Q: The target is a (2Fe-2S)-binding protein from Actinomycetes.

Target sequence: MPVKVGKTKDIAPGQMQVVDVEGTTVNVANAQGHLYAFDDTCTHQGCSLARGKLDGITVTCPCHGSQFDVTSGAVLRGPATRPVRSWAVQIEREDVLVQTPDEK

Starting nanobody, numbered sequentially along the chain: QVQLQESGGGLVQPGGSLRLSCAASGSISSIIQMGWYRQDPGKGRELVALIYDDGETYYAGSVKGRFTISRDNAKNTVYLEMSSLKPEDTAVYYCNALASDESGLSNDFWGQGTQVTVSS

A: All the structures and outcomes here are computed predictions, with no experimental check behind them.

Q: The first design is G104E/S106F, in the binder's CDR3. G104 grazes the target's I91 and E92, and S106 grazes I91. What happens?

A: The modelled interface deteriorates sharply, with no reliable placement for the binder. Glutamate may repel the target's E92, or phenylalanine may crowd I91. The starting sequence remains the template, the design that further edits build on.

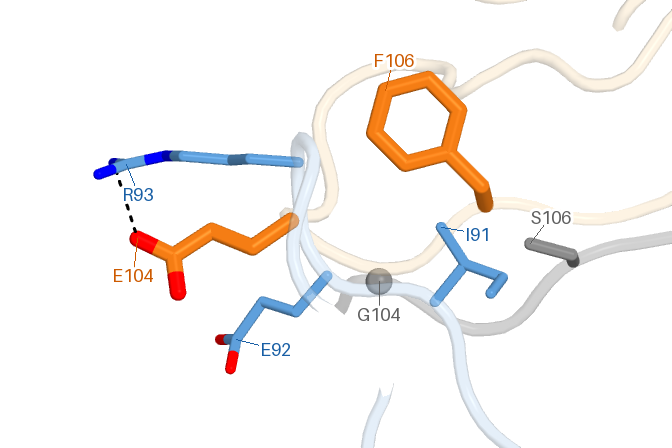
G104E/S106F near the target's I91, E92 and R93, with old side chains gray, new ones orange and target residues blue. Throughout, dashed lines are the polar contacts of just the one model drawn; the discussion ignores those that don't recur across predictions.

Q: What about I32Y/Y58L? I32 in CDR1 rests against the target's I91, and Y58 in CDR2 against its P13.

A: The modelled interaction gets much weaker, and the docking becomes uncertain. Tyrosine could be too bulky at 32, while leucine gives up an aromatic face suited to proline. Neither edit is kept.

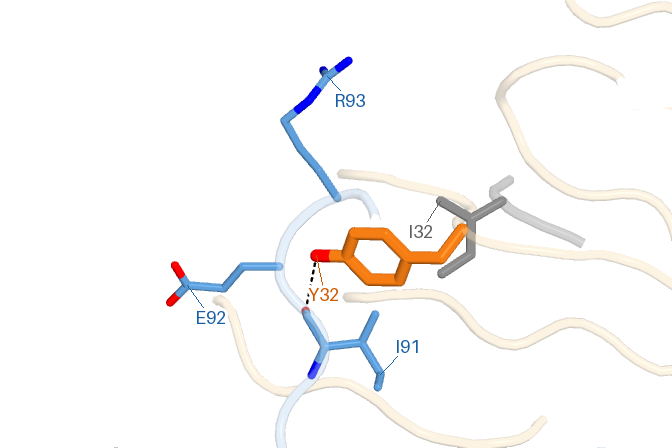
I32Y beside the target's I91, E92 and R93.

Q: S103G removes a CDR3 side chain that only brushes the target's E92. Does that matter?

A: Yes, the modelled interface improves. G103 has no lasting contact itself, but the binder's S106 gains a backbone-to-backbone hydrogen bond with the target's I91. Glycine's flexibility probably lets the loop settle along that strand. S103G enters the template.

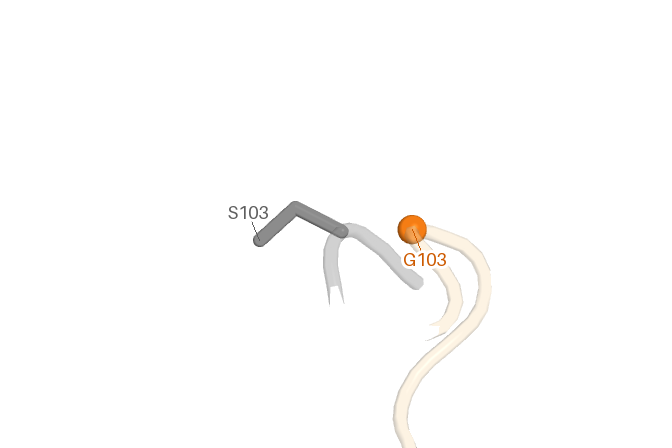
S103G, with no target residue near enough to draw.

Q: Next is Y52G/N96I. Y52 in CDR2 lies against the target's K9, and N96 in CDR3 just reaches its H34.

A: The modelled interaction weakens greatly, leaving no trustworthy pose, so the template stands. Glycine removes a ring that can support lysine's long hydrocarbon stem, a plausible cost, though the polar-to-hydrophobic swap at 96 may contribute.

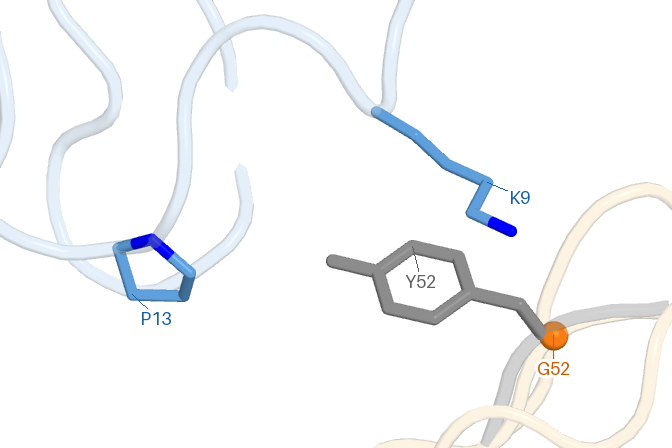
Y52G laid onto the template's pose, near the target's K9 and P13.

Q: And L105I/D108H, both in CDR3? L105 now leans on the target's E92, while D108 touches and hydrogen-bonds to its H34.

A: The modelled interaction gets stronger, and both edits are carried forward. I105 and H108 keep those same contacts, and the binder's S106 adds a hydrogen bond to the backbone of the target's R93. Isoleucine may favor an extended loop, and histidine offers H34 a ring as well as a polar partner, but their shares cannot be separated.

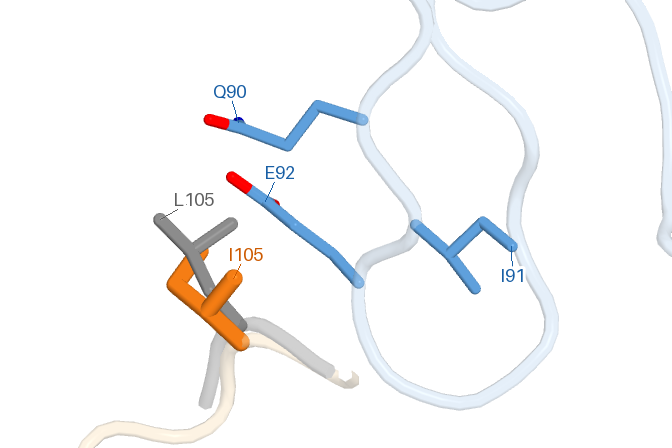
L105I alongside the target's Q90, I91 and E92.

Q: How does I105M/S106N fare? I105 contacts the target's E92. S106 sits against its I91 and hydrogen-bonds to the backbones of I91 and R93.

A: The modelled interface deteriorates heavily. M105 contacts the target's Q90 instead. N106 keeps its hold on I91 and adds a hydrogen bond there, but loses the one to R93. The binder's framework L47 also loses a backbone hydrogen bond to the target's Q32, suggesting that the whole binder shifts. Both edits are dropped.

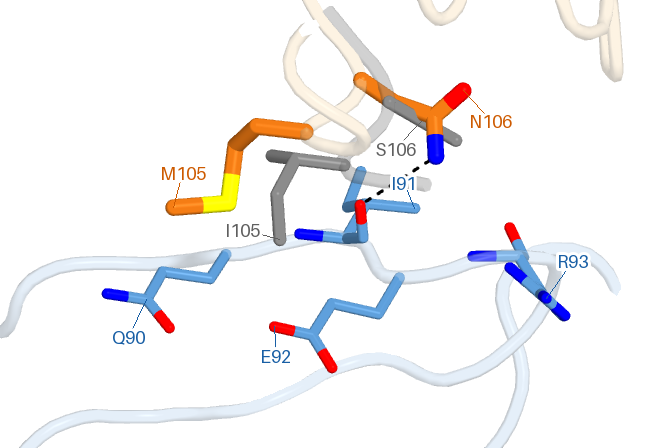
I105M/S106N with the target's Q90, I91, E92 and R93.

Q: I105L/H108N restores leucine where I105 meets the target's E92, and puts an amide where H108 touches and hydrogen-bonds to its H34. What follows?

A: A much weaker modelled interaction, so the template is unchanged. N108 preserves the H34 contacts, but L105 only skims the target's I91. Hydrogen bonds vanish from the binder's G104 and S106 to the target's R93, and from L47 to the target's Q32. Isoleucine's branching near the backbone may help align the loop, although the edit at 108 could also matter.

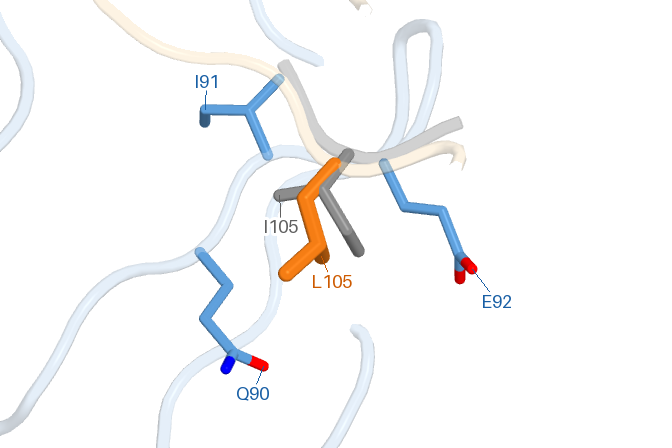
I105L next to the target's Q90, I91 and E92.

Q: What does L98T do alone? L98 in CDR3 nestles against the target's I91.

A: The modelled interface deteriorates severely, and no dependable pose emerges. Threonine is shorter and more polar, so it probably cannot supply the hydrophobic cover that I91 gets from leucine. L98 stays.

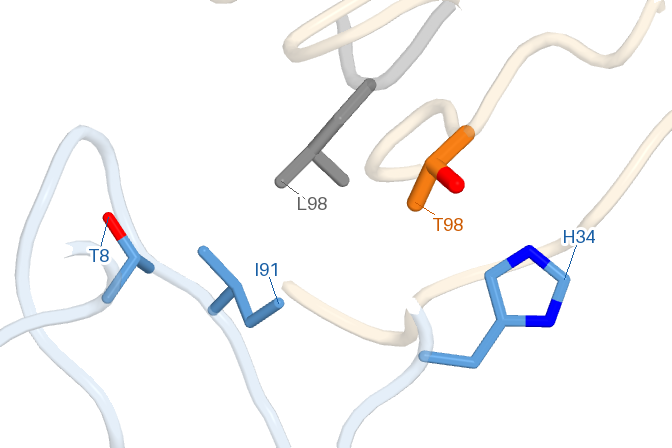
L98T amid the target's T8, H34 and I91.

Q: Then comes I32L/S106M. The binder's I32 currently touches the target's R93, and S106 has its I91 contact and hydrogen bonds to the I91 and R93 backbones.

A: Here the modelled interface improves, and the pair joins the template. L32 lies against the target's T8 and E94. M106 keeps the backbone bond with I91 and presses against both I91 and R93, giving up the hydrogen bond to R93. Flexible methionine plausibly suits their hydrocarbon portions, though leucine's new contacts may count as much.

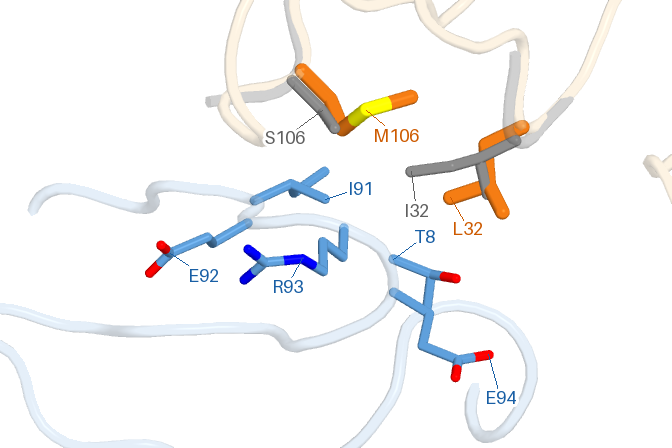
I32L/S106M among the target's T8, I91, E92, R93 and E94.

Q: What of Y52R/N96L, with the binder's Y52 against the target's K9 and N96 at the edge of its H34?

A: The modelled interaction becomes far weaker, without a credible docking, and neither edit survives. Arginine would put positive charge beside K9, a likely penalty, but position 96 again changes too.

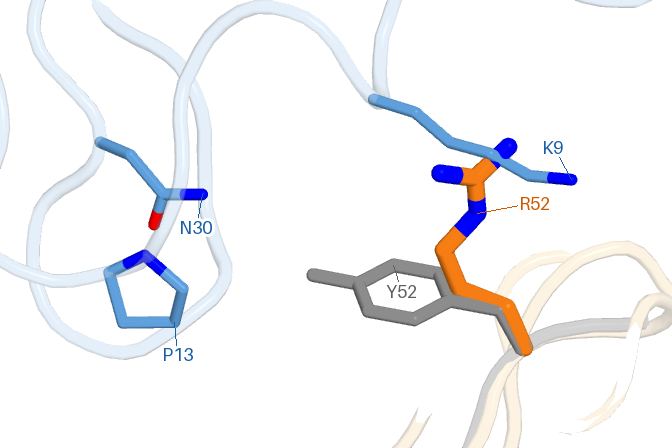
Y52R superimposed on the template's pose, with the target's K9, P13 and N30.

Q: Y52L/M106Y moves the aromatic ring elsewhere. Y52 supports the target's K9, while M106 covers its I91 and R93 and shares a backbone bond with I91. The result?

A: A steep deterioration of the modelled interface, with the binder's position unresolved. Leucine may be a poor substitute beside K9, and a rigid ring at 106 may not fit where methionine can bend. The template holds.

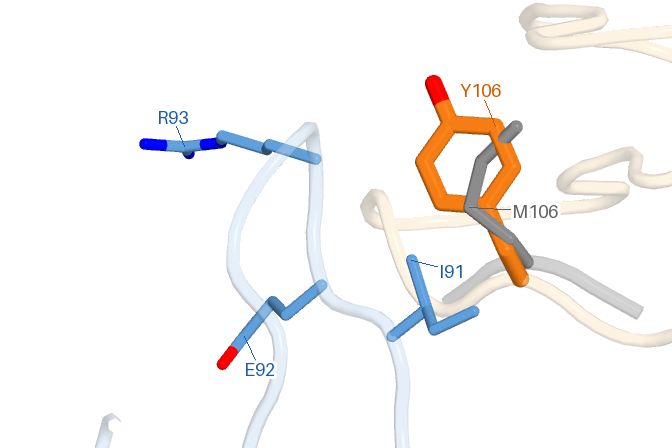
M106Y facing the target's I91, E92 and R93.

Q: How about L32Y/Y58L on this template? L32 touches the target's T8 and E94, and Y58 its P13.

A: Again the modelled interaction is much weaker and has no settled pose. The revised CDR3 does not rescue these substitutions, and it remains unclear which does the damage. They are discarded.

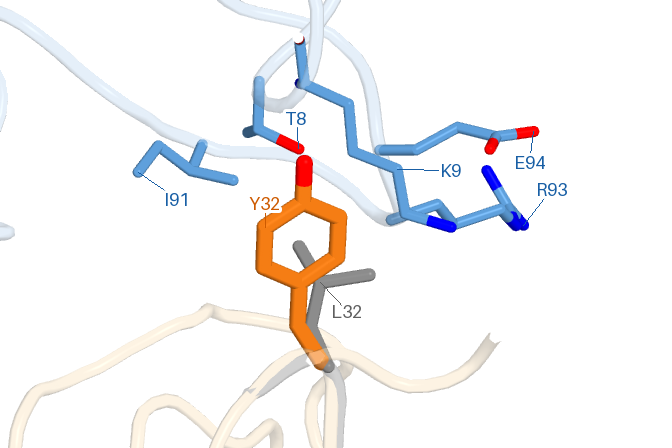
L32Y placed on the template's pose, near the target's T8, K9, I91, R93 and E94.

Q: L50N/Y52M changes CDR2 twice. L50 lightly touches the target's P13 and G33, and Y52 flanks its K9. What is predicted?

A: The modelled interface deteriorates drastically, with no convincing placement, so both are left out. Asparagine brings polarity beside the nonpolar P13, and methionine lacks tyrosine's flat face. Every replacement of Y52 has gone this way, suggesting that its ring matters, though always with a second edit present.

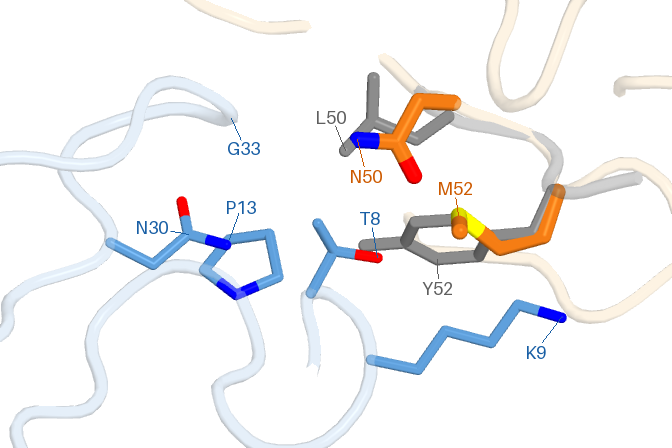
L50N/Y52M overlaid on the template's pose, with the target's T8, K9, P13, N30 and G33.

Q: And Y58L/L98T, where the binder's Y58 meets the target's P13 and L98 its I91?

A: The modelled interaction gets far weaker, the pose is again undetermined, and the template stays. L98T did this alone earlier, so the result says little about Y58L.

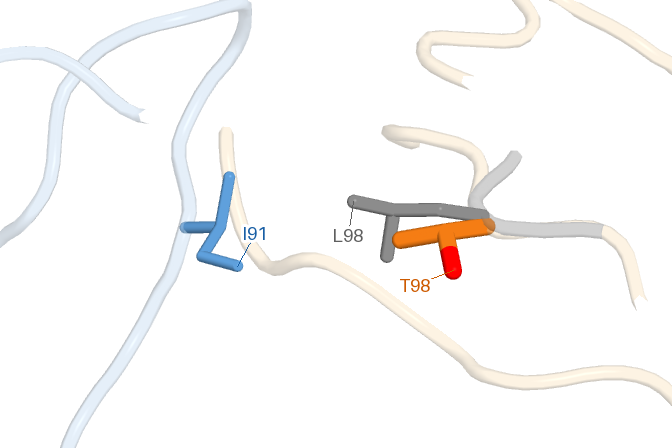
L98T mapped onto the template's pose beside the target's I91.

Q: What happens with M34W/G104S? M34 in CDR1 has no persistent target contact, and G104 shares a backbone hydrogen bond with the target's R93.

A: The modelled interaction gets stronger, and both edits pass into the template. S104 retains that bond, rests against R93 and hydrogen-bonds to the target's E92, a good use for a small hydroxyl group. The binder's L50 also closes onto the target's P13. W34 still makes no regular contact, so any contribution from it is probably indirect.

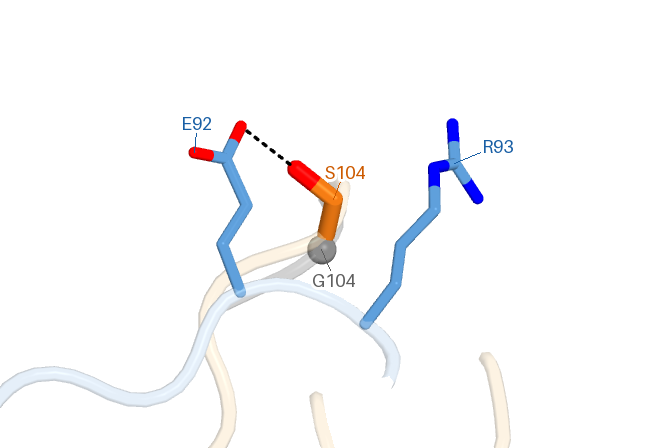
G104S with the target's E92 and R93.

Q: What about N96V/S104K? The binder's N96 grazes the target's H34, and S104 has those new contacts with E92 and R93.

A: The modelled interface deteriorates, and the edits are not adopted. V96 has no stable contact. K104 touches the target's E92 and R93 and keeps the backbone bond, but loses the hydrogen bond to E92 and brings like charge near R93. The binder's Q33 and H108 also lose their hydrogen bonds to the target's G33 and H34. Repulsion may unsettle the fit, though valine could share responsibility.

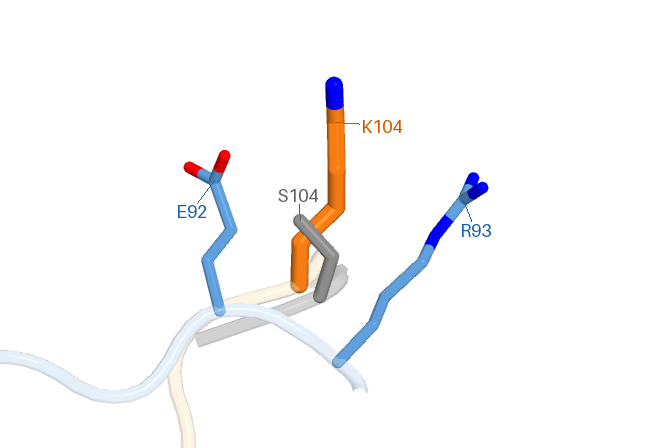
S104K beside the target's E92 and R93.

Q: Which design is best overall?

A: The one carrying I32L/M34W/S103G/G104S/L105I/S106M/D108H. Its modelled interaction is far stronger than the starting design's, and its interface is predicted with confidence.

Its sequence: QVQLQESGGGLVQPGGSLRLSCAASGSISSILQWGWYRQDPGKGRELVALIYDDGETYYAGSVKGRFTISRDNAKNTVYLEMSSLKPEDTAVYYCNALASDEGSIMNHFWGQGTQVTVSS

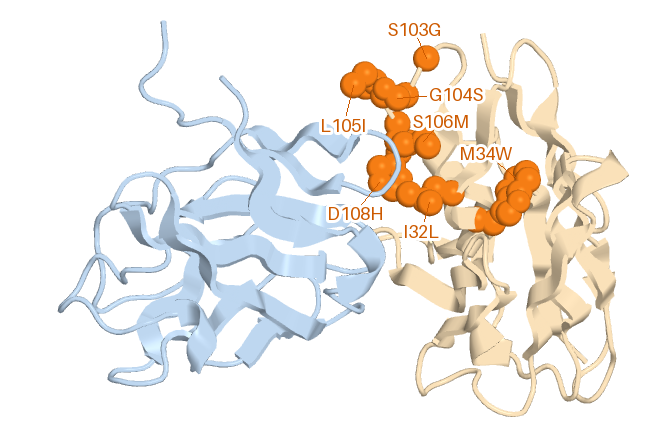
The whole final complex, with the target pale blue, the binder pale orange and side chains that differ from the start as orange spheres.

Q: What does this target want from a binder?

A: The predictions favor a CDR3 that lies along the target's Q90 to R93, making backbone hydrogen bonds from 104 and 106. That goes with flexible glycine at 103, small polar serine at 104, branched isoleucine at 105 and pliable methionine at 106. Hydrophobic L98 covers the target's I91, while nearby L32 meets its T8 and E94.

At the target's K9, the favored binder offers aromatic Y52 and salt bridges from acidic D54 and E56. The target's P13 takes nonpolar contact from L47, L50 and Y58. The binder's Q33, Y37 and H108 supply hydrogen bonds to the target's Q32, G33 and H34, with W110 also against H34.

The clearest thing to avoid is trading L98 for short, polar threonine. Evidence from paired edits also argues against losing the rings at 52 and 58, adding rings at 32 or 106, placing long charged side chains at 104, or making 96 hydrophobic.